The target was an Lcl C-terminal domain-containing protein from Nitrospirota, and the sequence used may represent one domain of it.

Target sequence: MEKVGRQTALWLVGAALAFLLRAPVGAEQAADRFTLVLDGAAVRDNRTGLIWEQEPDRIHDVWSASVARCLTKEVGGRKGWRAPSVDELKTLIDPTQHDPALPAGHPFSNIKSEIYWTATPHPTDDIVAWQISFFSGEPVTDQKSGTRRLWCVLGEPTK

The binding site combined a helical surface with neighboring loops, and the binder was a 79-residue minibinder.

Starting binder sequence: QEYKSPDDFFLKRFGLTPKEVREIYKEWRKEMKDHPLGPGLLKSPAIFAAFFLMKNGVSASDVTPEEARLIKKKFRKLQ

On the target, the helical part of the site comprised W63, S64, A65, V67, A68, R69, L71, T72 and E88, while loops supplied R82, A83, S85, A119 and T120. The starting binder laid I47, F51 and M54 of its fourth helix along the helical surface, assisted by M32 and L41, and met the target loops with its own loop residues H35, P36 and L37. Every structure and effect on binding described here was computed rather than measured.

## Variant 1: P36→R

The replacement P36→R made the design far less likely to bind, by the model. In the binder's loop, proline had rested against target R82, whereas the arginine variant could not be placed reliably. Proline restricts backbone motion, so its removal may have loosened the loop.

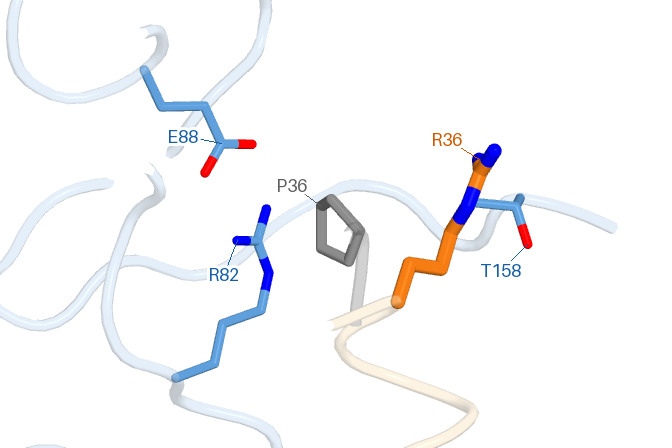
P36→R laid onto the earlier design's pose, with the old side chain in gray, the new one in orange and target R82, E88 and T158 in blue. Throughout, dashed lines are the polar contacts of just the one model drawn; only those that persist from model to model count as bonds in the text.

## Variant 2: P36→S

P36→S gave a poorer predicted binder than the starting design. No dependable binding geometry emerged to show what became of the contact with target R82. Since serine is small and neutral, arginine's bulk and charge were probably not the whole explanation for the previous result.

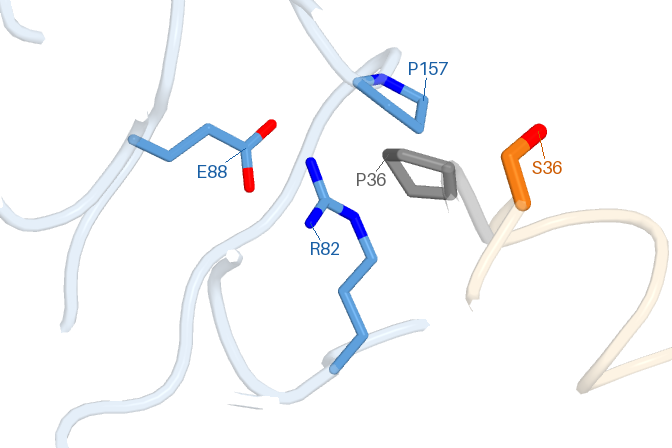
P36→S beside target R82, E88 and P157.

## Variant 3: P36→W

P36→W was computed to be unfavorable, and the starting design remained the running best. Tryptophan can stack against arginines such as target R82, but the binder's position was uncertain. A larger surface apparently could not substitute for proline's shape.

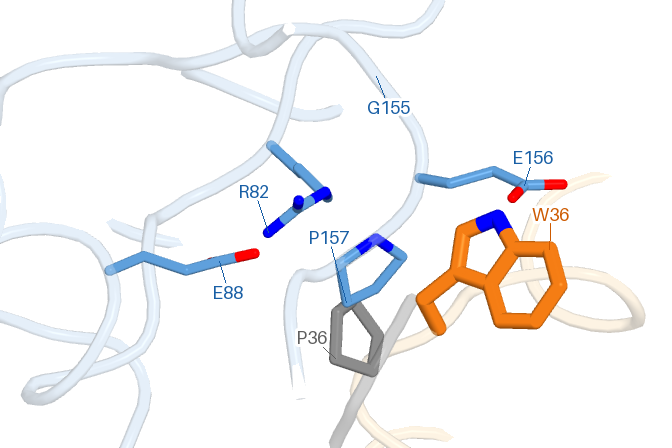
P36→W with target R82, E88, G155, E156 and P157.

## Variant 4: A46→N

With A46→N, the design became a better predicted binder, and the replacement was carried forward. Both alanine and asparagine, in the binder's fourth helix, only grazed target S64. The contacts did not explain the gain.

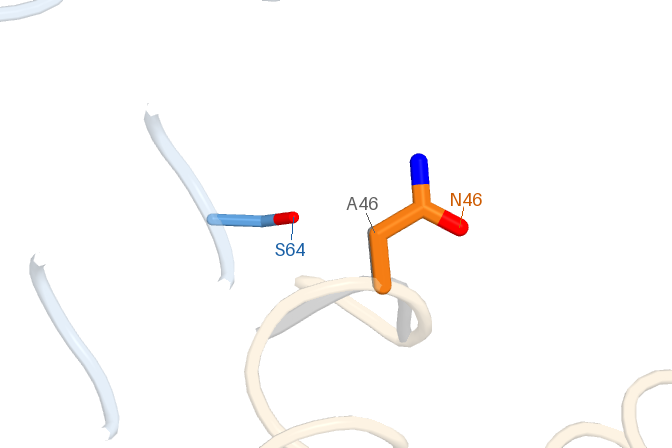
A46→N near target S64.

## Variant 5: D34→W

D34→W left predicted binding essentially unchanged and was not kept. At the end of the binder's second helix, aspartate had only brushed target P157. Tryptophan lay against target E156, but binder P36 lost a contact that it made with target P157 in the running best. The gain and loss may have canceled.

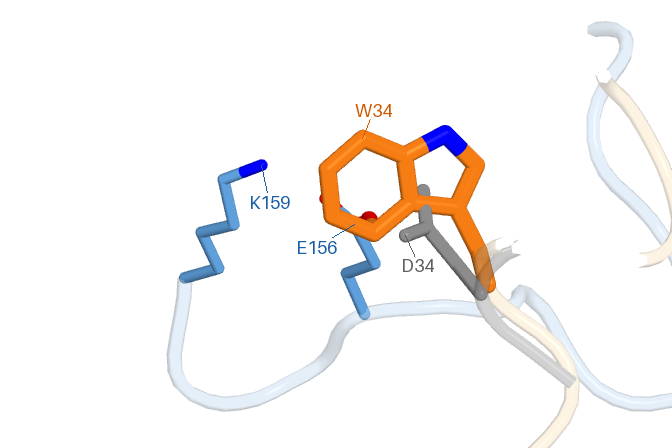
D34→W with target E156 and K159.

## Variant 6: P36→D

The model rated P36→D far less likely to bind than the running best. Proline had touched target R82 and P157, and with aspartate no trustworthy complex was obtained. A charge complementary to R82 seemingly offered no compensation for losing the ring.

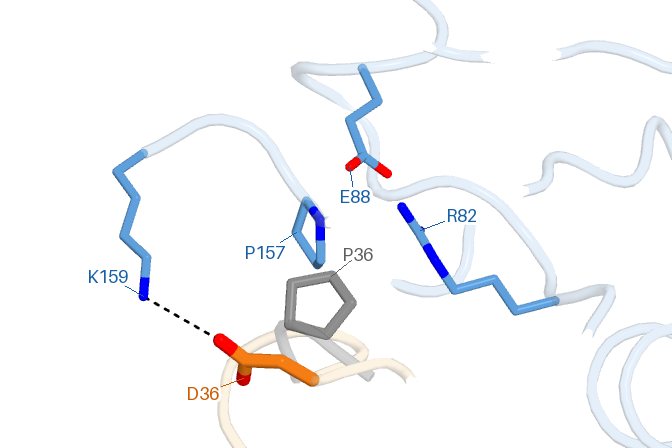
P36→D among target R82, E88, P157 and K159.

## Variant 7: A50→W

A50→W was computed to be strongly unfavorable. Alanine on the binder's fourth helix had sat against target A65, and the tryptophan variant had no well-defined placement. Two facing methyl groups let helices approach closely, so an indole ring probably could not fit.

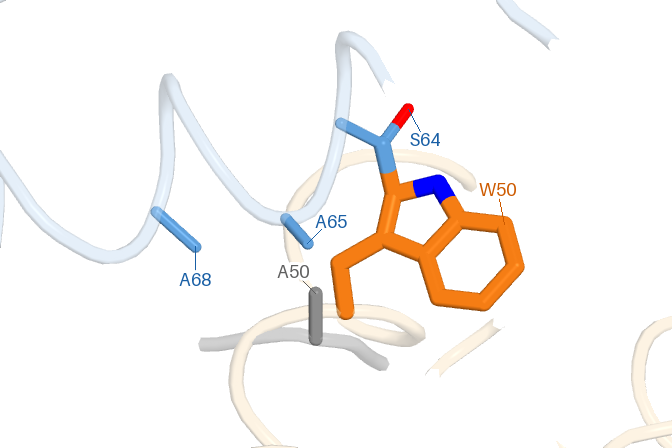
A50→W opposite target S64, A65 and A68.

## Variant 8: H35→V

H35→V produced a much poorer predicted binder. Histidine in the binder's loop had leaned on target R82 and formed a hydrogen bond to the backbone of target A83. The variant's orientation was unresolved, but valine's short, nonpolar side chain cannot make such a bond, a plausible cause of the decline.

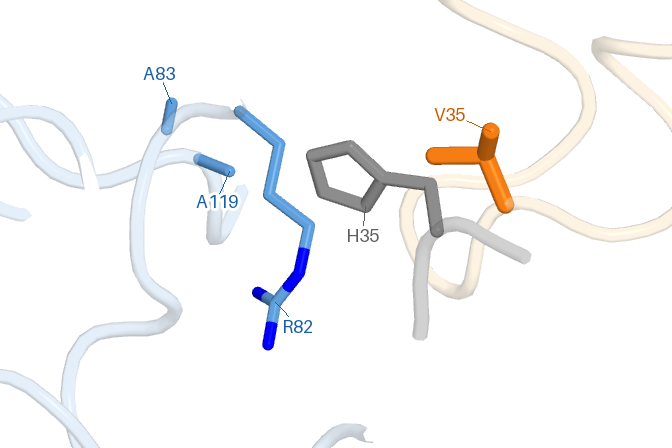
H35→V with target R82, A83 and A119.

## Variant 9: E31→K

E31→K made the design far more likely to bind, by the model, and joined A46→N in the running best. Glutamate in the binder's second helix had rested on target L71. Lysine preserved that contact and added a hydrogen bond to the L71 backbone. Its amino group can donate a hydrogen bond to a carbonyl oxygen, which a carboxylate cannot, and this probably contributed to the gain.

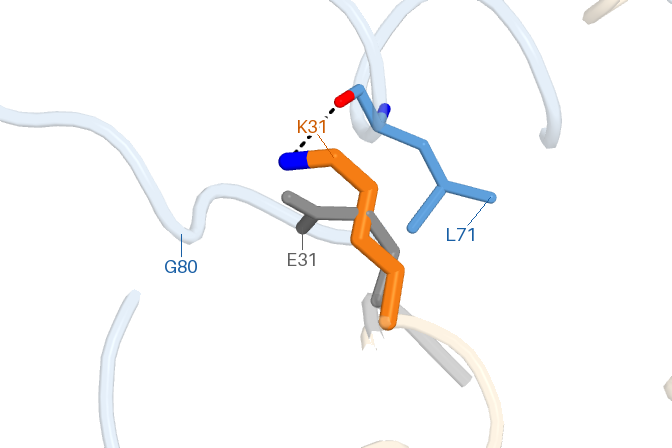
E31→K beside target L71 and G80.

## Variant 10: I47→S

A much poorer predicted binder resulted from I47→S. From the binder's fourth helix, isoleucine had covered target W63, S64, V67 and A68, while serine left the arrangement of the complex in doubt. A small hydroxyl-bearing side chain was presumably unable to bury this largely hydrophobic patch.

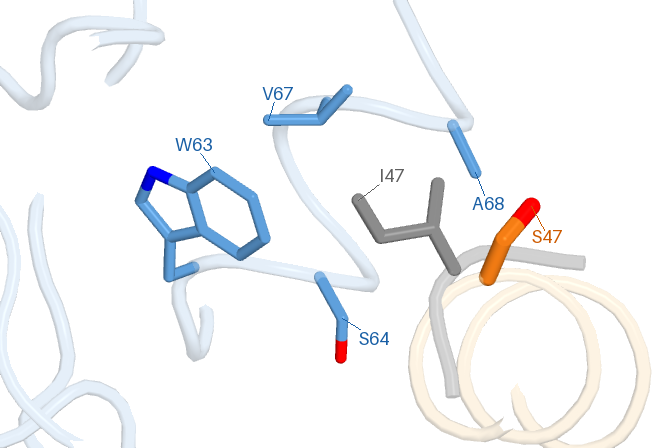
I47→S facing target W63, S64, V67 and A68.

## Variant 11: M54→Q

M54→Q was computed to be highly unfavorable. Methionine, farther along the same binder helix, had nestled against target A65, A68, R69 and T72. Glutamine still touched A68 and R69, and it formed hydrogen bonds to T72 and to the backbones of A65 and R69. An amide must give up bonds to water when it is buried, so the new bonds may not have repaid the loss of nonpolar packing.

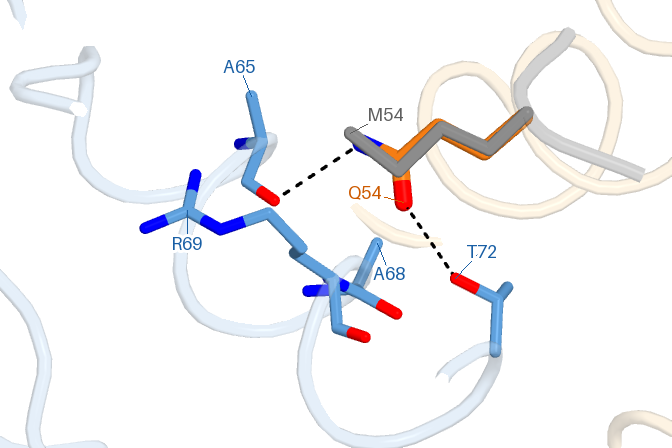
M54→Q with target A65, A68, R69 and T72.

## Variant 12: A50→R

With A50→R, the design was far less likely to bind, by the model. The close fit of binder A50 to target A65 gave way to an uncertain complex. Although flexible, arginine was probably too large for the space between the helices.

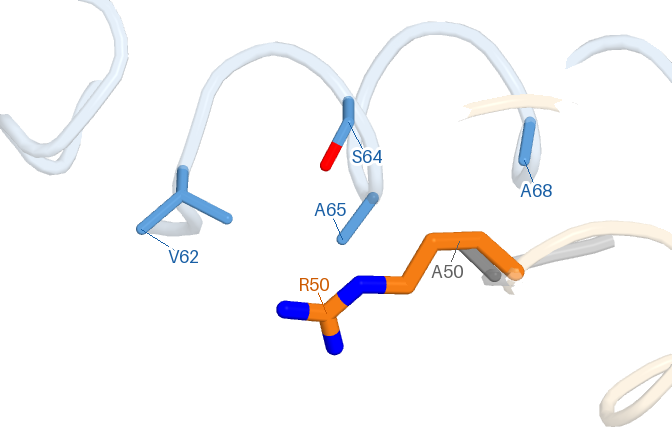
A50→R near target V62, S64, A65 and A68.

## Variant 13: A50→L

A50→L also yielded a far poorer predicted binder. Leucine retained the nonpolar character of the alanine that had met target A65, yet no convincing binding mode was found. Aromatic, charged and aliphatic replacements had all fared badly here, pointing to size as the shared problem.

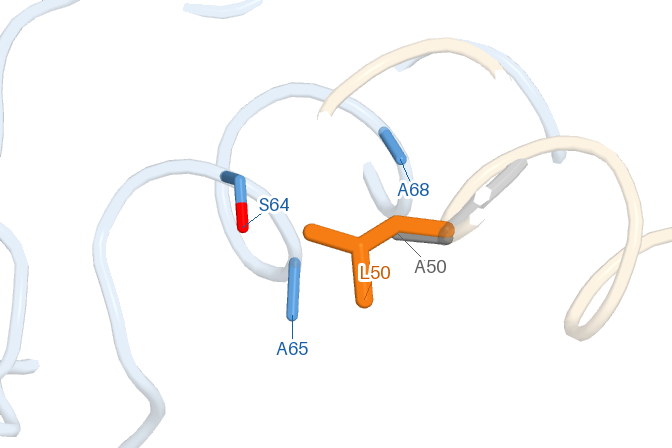
A50→L laid onto the earlier design's pose, with target S64, A65 and A68.

## Variant 14: L41→I

The computed effect of L41→I was strongly unfavorable. Leucine in the binder's third helix had pressed against target W63. Isoleucine instead made only glancing contact with target A119, and binder A50 lost its contact with target A65. Because the two side chains are isomers, the result suggested that the position of the branch mattered to the seating of the binder.

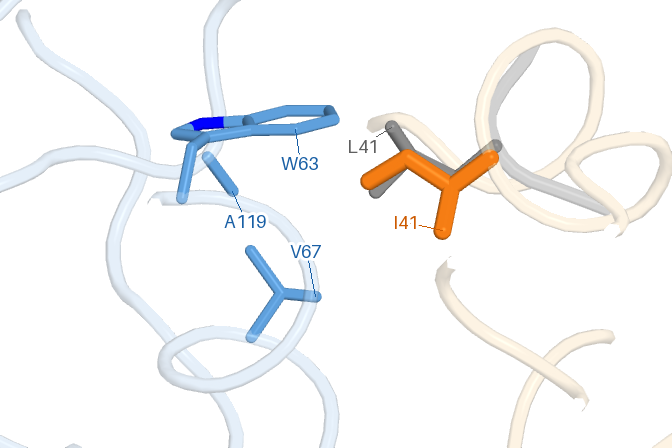
L41→I with target W63, V67 and A119.

## Variant 15: H35→T

By the model, H35→T left the design much less likely to bind. Histidine's packing against target R82 and its hydrogen bond to target A83 were reduced to marginal contacts with those residues and target L71. Threonine can form hydrogen bonds but, like valine, was probably too short to reach.

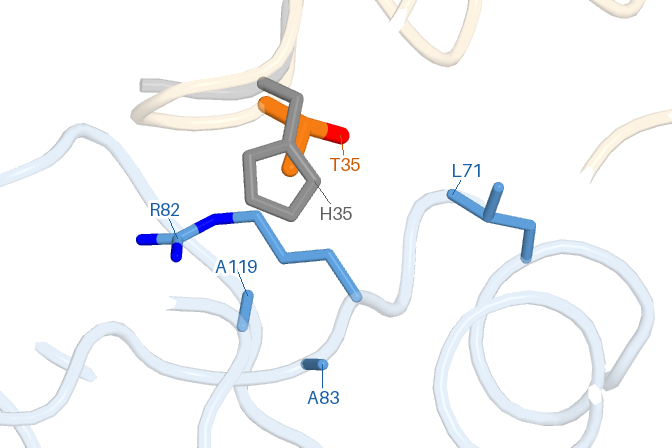
H35→T near target L71, R82, A83 and A119.

## Variant 16: P36→E

P36→E was computed to be very unfavorable. Whereas proline had met target R82 and P157, glutamate scarcely reached P157. Binder H35 also lost its hydrogen bond to target A83, and binder L37 lost contact with target S85 and T120. These losses on both sides supported the inference that proline held its neighbors in position.

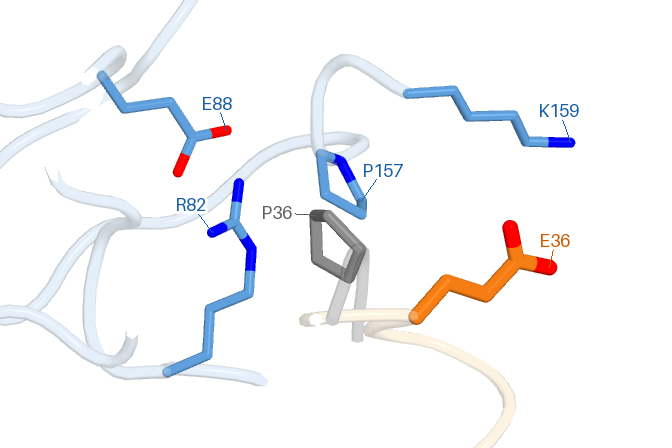
P36→E with target R82, E88, P157 and K159.

## Variant 17: P36→I

P36→I gave a far poorer predicted binder than the running best. Isoleucine kept proline's contact with target P157 but lost the one with target R82. Hydrophobicity alone therefore seemed insufficient, consistent with a need for proline's compact ring and constrained backbone.

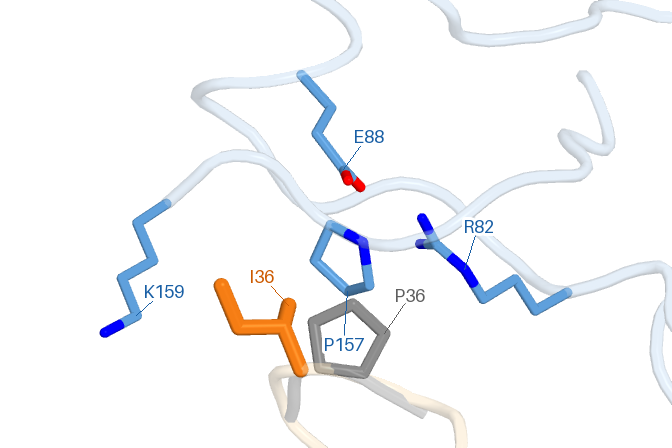
P36→I beside target R82, E88, P157 and K159.

## Variant 18: W28→F

W28→F was computed to be favorable and entered the running best. Both aromatic side chains, on the binder's second helix, lay against target L71, while binder I47 lost its contact with target A68. The smaller ring may have fitted more easily, but the contacts gave no clear reason for the improvement.

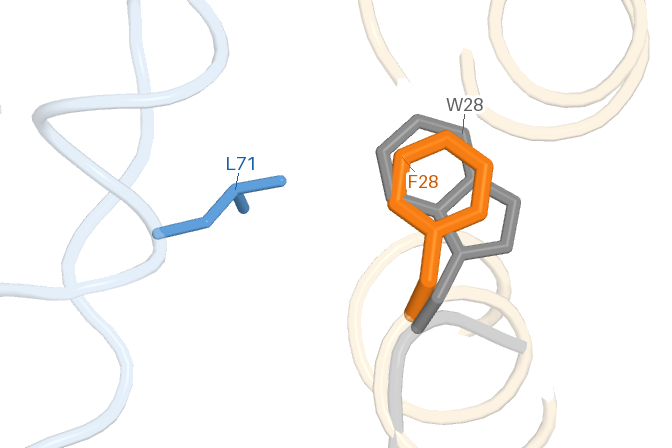
W28→F next to target L71.

## The overall best design

The best design combined W28→F/E31→K/A46→N and was far more likely to bind than the starting design, by the model. Its interface was predicted with confidence.

Final binder sequence: QEYKSPDDFFLKRFGLTPKEVREIYKEFRKKMKDHPLGPGLLKSPNIFAAFFLMKNGVSASDVTPEEARLIKKKFRKLQ

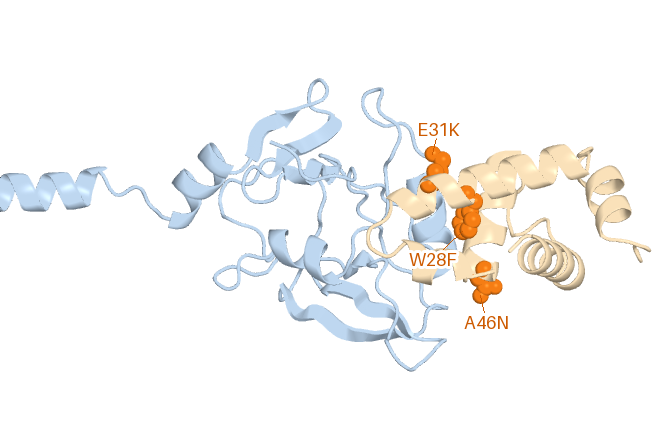
The whole final complex, with the target in pale blue, the binder in pale orange and the side chains that differ from the start as orange spheres.

## What the target wanted from a binder

The predictions favored closely fitted nonpolar side chains along the target's helical surface: binder L41 against target W63, binder I47 over target W63, S64 and V67, and binder M54 across target A65, A68, R69 and T72. Binder position 50 was best left as a small alanine opposite target A65. Around target L71, the preferred binder residues were phenylalanine at 28 and a lysine at 31 that could bond to the backbone. Binder M32 and F51 also lay there but were not varied. Asparagine was favored over alanine at binder position 46, without an evident structural reason.

Against the target loops, the predictions favored binder H35 for reaching the backbone of target A83 and binder P36 beside target R82. That proline probably also positioned the unvaried binder L37 over target S85, A119 and T120. The model argued against replacing the proline, shortening the histidine, enlarging position 50, moving the branch at 41 or making 47 or 54 polar, even when a polar side chain added hydrogen bonds.